Researcher: The target is a DUF7758 domain-containing protein from Spirurina, possibly just one domain of it: MRRKVIFASVVFFFKYFPFKGDNWNANDLFRFQYGCFDGVEADELREICEEWLNRLYAIPKKYCYLAWYASAIYACFYRIAPLITDIDDKKDLWQDVKREYAEIMQMGRRIWRRPTHPSRLRVVYDLGMLCVRFNELHVSS

The starting design is a 65-residue minibinder: MEKIDELIDIIVEDAKELLKAGNIEAVNVLLAILEFIKKDFADIPSIKEKAEEGEKEIKKLKKES

How does it sit?

Modeller: Every structure and outcome here is computed, not measured, and may be mistaken. The binder lays two helices on a mostly helical site. On the first, L7 and I10 cover the target's A102, while D14 and E17 form salt bridges with its R109 and R120, and L18 meets its loop at P115 and T116. On the second, V29, L30, I33 and F36 run along the target from V124 to N135, and D40 bonds with its W94 and K98.

Researcher: What does L7M/A32V do?

Modeller: Computed binding goes up sharply, making this the incumbent. Binder residue 7 shifts from the target's K98 and A102 to A102 and M105, while residue 32 stays clear of the target. Flexible methionine may fit this nonpolar patch better, though neither substitution is tested alone.

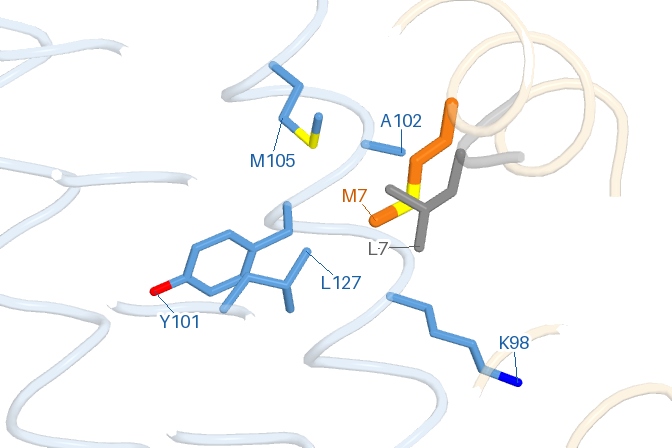
L7M beside the target's K98, A102 and M105, with the old side chain gray, the new one orange and target residues blue. Only one of the repeated predictions is pictured each time, with dashes for its possible hydrogen bonds; the text counts only contacts that most of the models share.

Researcher: And M7Q/I33L/F36E on top of that?

Modeller: It scores far below the incumbent, with no reliable pose. M7 covers the target's A102 and M105, I33 its L127 and G128, and F36 its C131 and N135. Putting polar groups at 7 and 36 while reshaping 33 may disrupt too much packing.

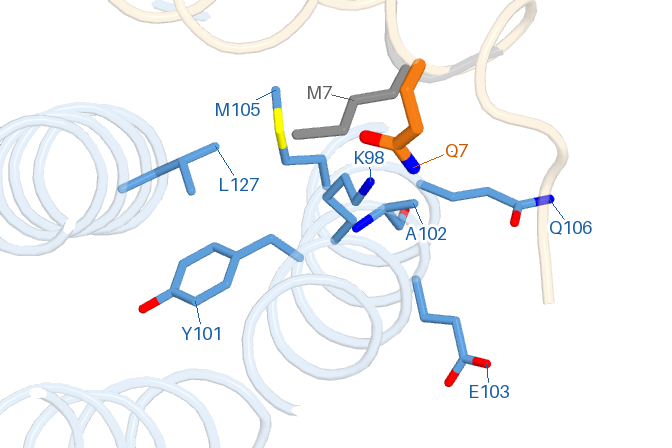
M7Q, overlaid on the incumbent's pose, near the target's Y101, A102 and M105.

Researcher: How does L18Y/A21M fare?

Modeller: It underperforms badly in silico and cannot be placed with confidence. In the incumbent, L18 rests on the target's P115 and T116, and A21 grazes T116. Larger side chains may crowd that loop.

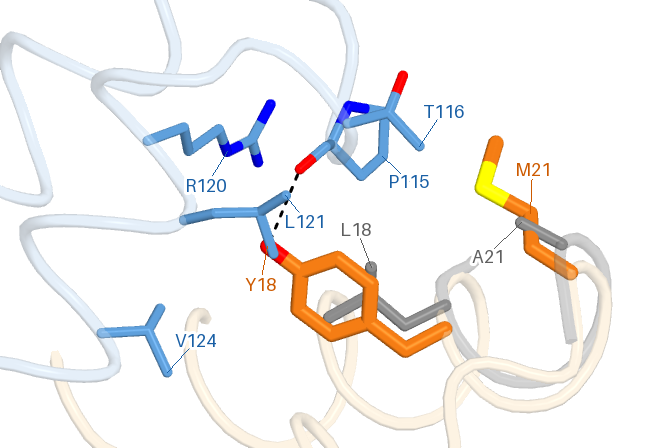
L18Y/A21M by the target's P115, T116 and L121.

Researcher: What about M7K/F36H?

Modeller: Computed binding drops steeply, and the pose becomes uncertain. Lysine brings a charge to where M7 meets the target's A102 and M105, which is plausibly costly. Histidine also replaces the ring lying on its C131 and N135, so the blame cannot be assigned.

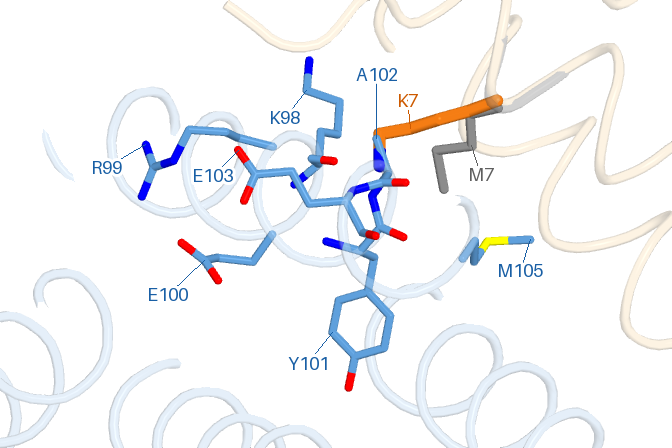
M7K, overlaid on the incumbent's pose, near the target's K98, A102 and M105.

Researcher: And E6K/L19I/E25G?

Modeller: This design is superior by the score and becomes the incumbent. Binder residue 6 gives up a hydrogen bond to the target's Q106 and now only brushes it. Residue 25 loses a faint contact with the target's Y125, and residue 19 makes no lasting contact either way. The contacts do not explain the gain.

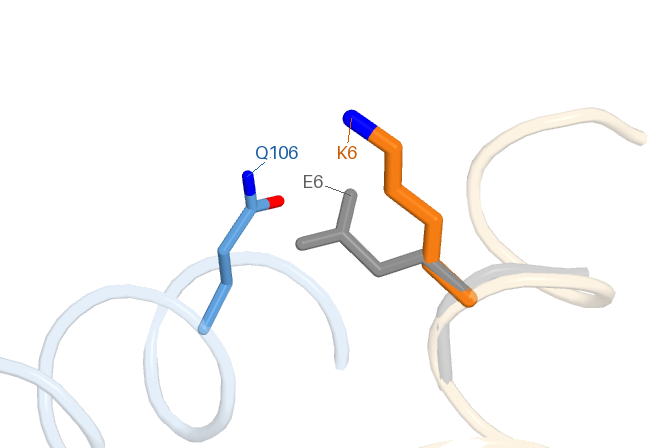
E6K next to the target's Q106.

Researcher: What happens with K3E/D14E?

Modeller: It scores far lower and has no dependable pose. K3 pairs with the target's E103, so glutamate there could turn attraction into repulsion. D14 lies against the target's P115 and pairs with its R120, where a longer acid might fit poorly. Either could be responsible.

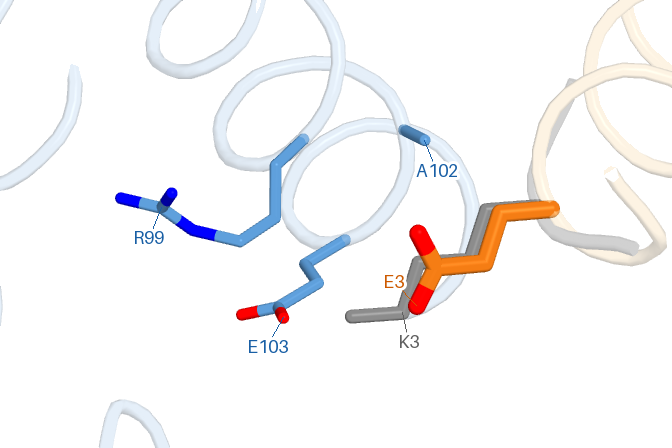
K3E, overlaid on the incumbent's pose, near the target's R99, A102 and E103.

Researcher: How about F36Q/I37L?

Modeller: It outperforms the incumbent in silico and replaces it. Q36 keeps phenylalanine's contacts with the target's C131 and N135, adds W94, and hydrogen-bonds to N135. L37 reaches the target's K98, which isoleucine did not, and M7 gains its Y101. An amide that both packs and bonds seems suited to this partly polar spot, but the credit belongs to the pair.

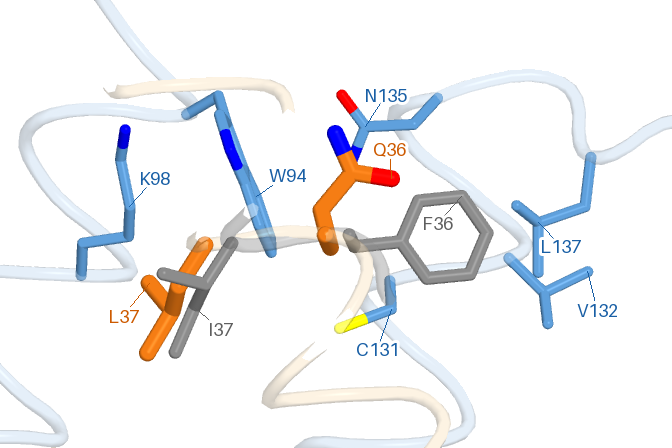
F36Q/I37L among the target's W94, K98, C131 and N135.

Researcher: What comes of I4Y/D14P/G25V?

Modeller: Computed binding is about unchanged, so the incumbent stays. P14 still meets the target's P115 but loses the salt bridge to R120. Y4 now lies on the target's K98 and A102, and V25 grazes its Y125. Either the bridge is dispensable or new packing offsets its loss.

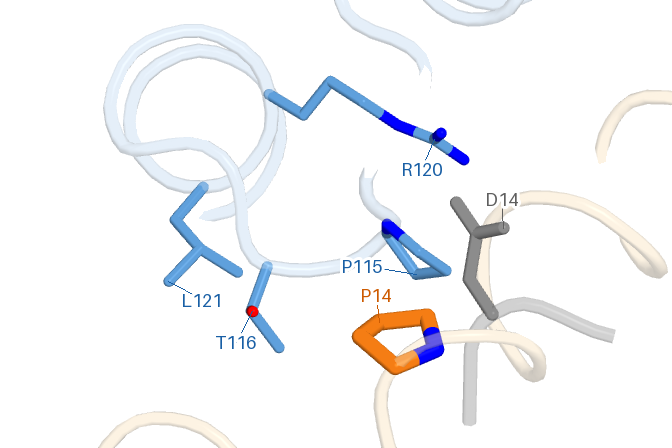
D14P near the target's P115 and R120.

Researcher: And L18W/Q36I?

Modeller: That design is far inferior by the score. W18 touches the same target residues as leucine, P115, T116 and L121. I36 keeps the packing on the target's W94, C131 and N135 but cannot hydrogen-bond to N135. The lost bond or the bulk of tryptophan could account for the fall.

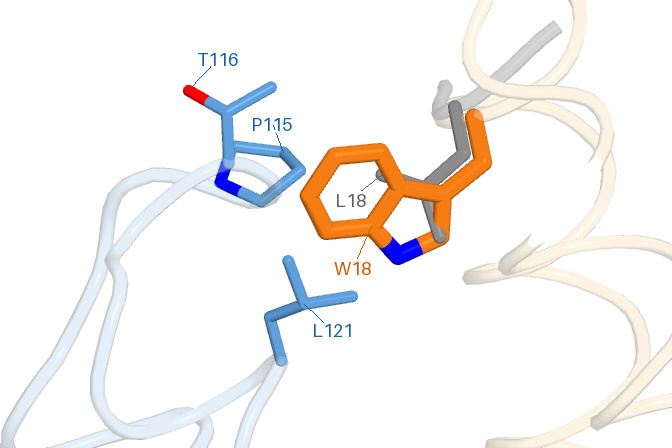
L18W against the target's P115, T116 and L121.

Researcher: What does K3R/M7F/Q36L give?

Modeller: Computed binding goes down a long way. R3 loses lysine's light touch on the target's R99 and A102, F7 trades the target's Y101 for L127, and L36 lacks the bond to N135. The binder's L18 also slips off the target's T116 and L121. New salt bridges from D14 and E17 to target arginines apparently do not compensate.

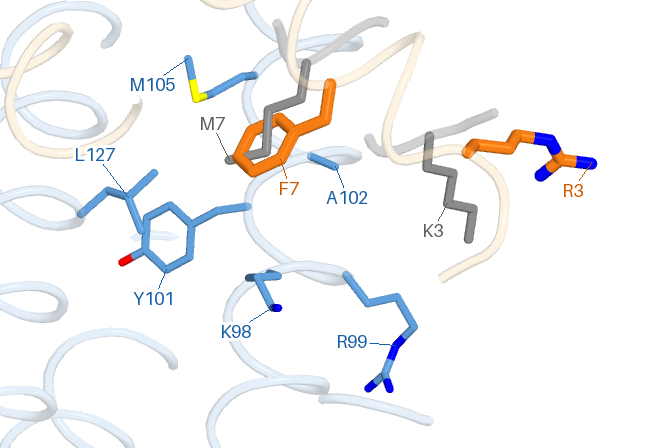
M7F/K3R near the target's R99, Y101, A102, M105 and L127.

Researcher: How does L18F/D40Q compare?

Modeller: It scores far below the incumbent, without a trustworthy pose. Phenylalanine puts a ring where L18 fits the target's P115, T116 and L121. Glutamine removes the charge with which D40, hydrogen-bonded to the target's W94, pairs with K98. Both could hurt.

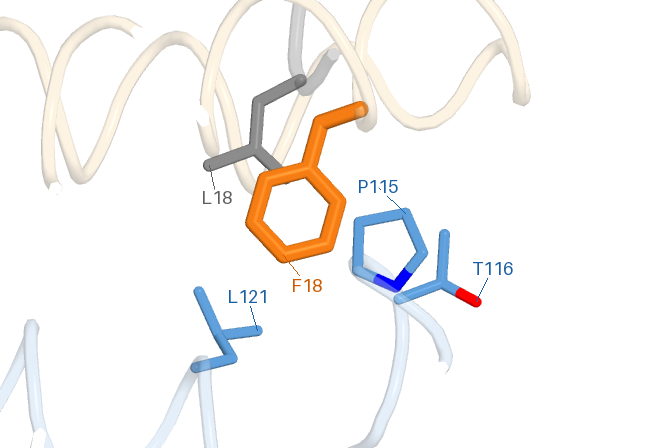
L18F beside the target's P115, T116 and L121.

Researcher: And E17A/F41V?

Modeller: The two designs are level in silico, and the incumbent is kept. Alanine at 17 still meets the target's P115, and valine at 41 loses only a glancing contact with its K98. Neither larger side chain appears essential.

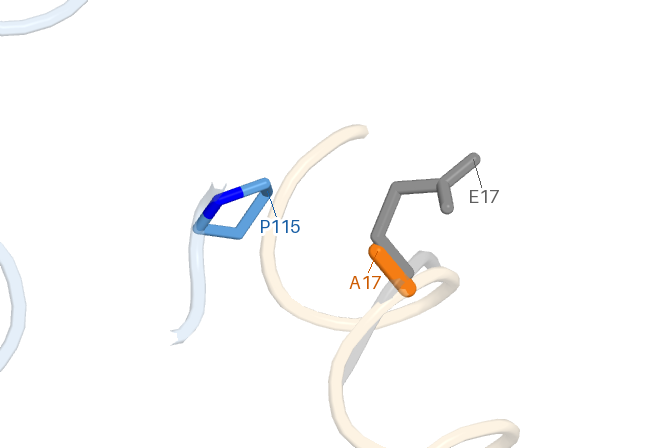
E17A next to the target's P115.

Researcher: What about L37K/K39R?

Modeller: It underperforms in silico. K37 hardly reaches the target's K98, on which leucine rests, and M7 loses the target's Y101. R39 adds only a faint touch on its N135. A positive charge beside K98 is probably a poor exchange for nonpolar packing.

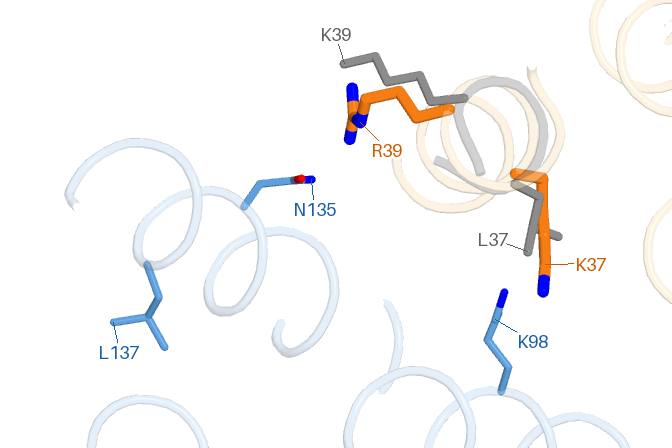
L37K/K39R near the target's K98 and N135.

Researcher: How does I4E/L30S/K39V do?

Modeller: It scores about the same, so nothing is carried forward. S30 keeps only a trace of leucine's contact with the target's V124. E4 skims the target's K98 and R99, much as isoleucine skims K98, and residue 39 stays off the target. Full packing at 30 seems optional.

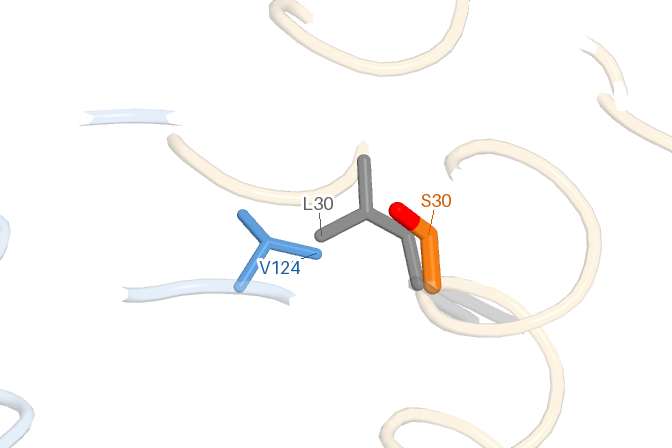
L30S beside the target's V124.

Researcher: And Q36N/L37V?

Modeller: Computed binding goes down. The shorter N36 hydrogen-bonds to the target's W94 and K98 instead of N135. V37 still meets K98, but M7 again loses the target's Y101. Side-chain reach may matter here, since the new bonds do not make up the difference.

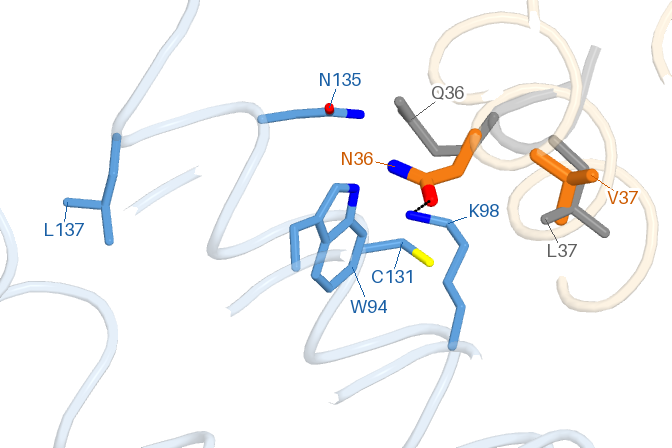
Q36N/L37V among the target's W94, K98, C131 and N135.

Researcher: What does K3R/L30F change?

Modeller: By the score it is a tie, and the incumbent remains. R3 touches the target's R99 and A102 as lightly as lysine does and also brushes E103, while F30 takes leucine's place on the target's V124. This suggests that the fall with K3R/M7F/Q36L comes mainly from positions 7 or 36.

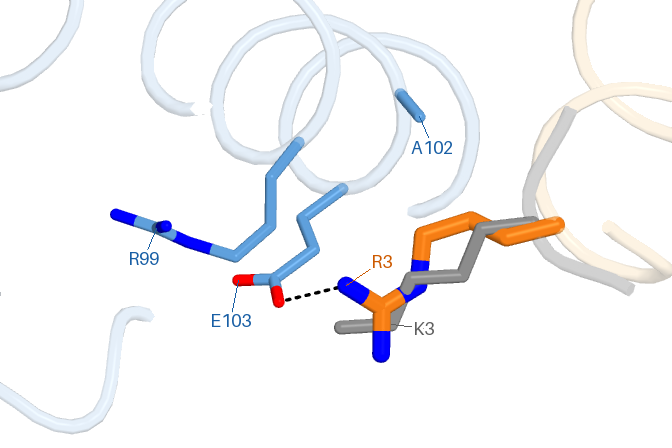
K3R near the target's R99, A102 and E103.

Researcher: And L18A/A26P/V29K?

Modeller: It is much inferior by the score. A18 loses leucine's contacts with the target's P115, T116 and L121. P26 moves from the target's Y125 to L121, and K29 keeps Y125 but loses V124. Thinner nonpolar packing is a likely cause, and proline may also disturb the second helix.

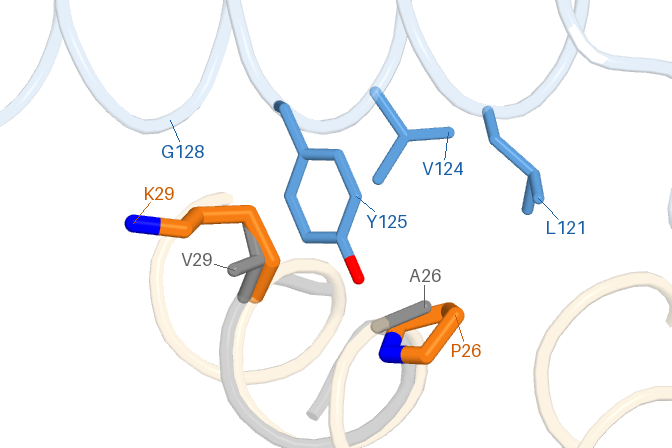
V29K/A26P by the target's L121, V124 and Y125.

Researcher: Which design is best overall?

Modeller: The one carrying E6K/L7M/L19I/E25G/A32V/F36Q/I37L, which scores far above the start and has a confidently predicted interface: MEKIDKMIDIIVEDAKELIKAGNIGAVNVLLVILEQLKKDFADIPSIKEKAEEGEKEIKKLKKES

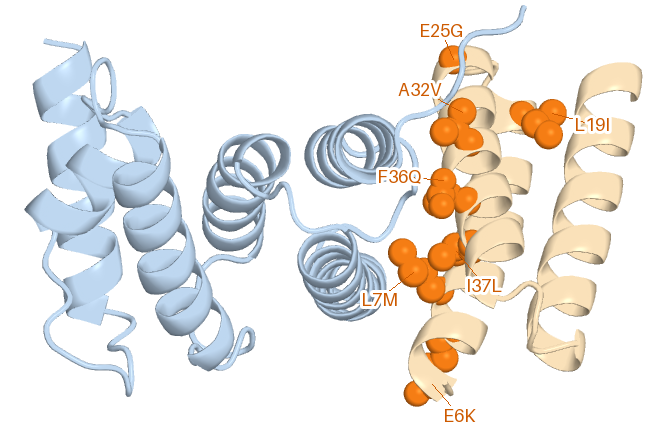
The whole final complex, with the target pale blue, the binder pale orange and side chains that differ from the start as orange spheres.

Researcher: So what does this target want from a binder?

Modeller: The predictions favor nonpolar packing along both helices, with polar bonds at one end, although the substitutions all come in groups and individual roles are inferred. On the first helix they favor methionine at 7, against the target's Y101, A102 and M105, and leucine at 18, against its P115, T116 and L121. On the second they favor glutamine at 36 to bond with the target's N135, leucine at 37 against its K98, and aspartate at 40 to engage W94 and K98. The binder's I10, A26, V29 and I33 complete the packing, while positions 4, 17, 30 and 41 look tolerant.

The predictions disfavor designs with polar or aromatic replacements for M7, a ring or alanine at 18, or lysine at 29 or 37. They also disfavor those that swap Q36 for a purely aliphatic or shorter side chain, neutralize D40, or combine an acid at 3 with a longer one at 14.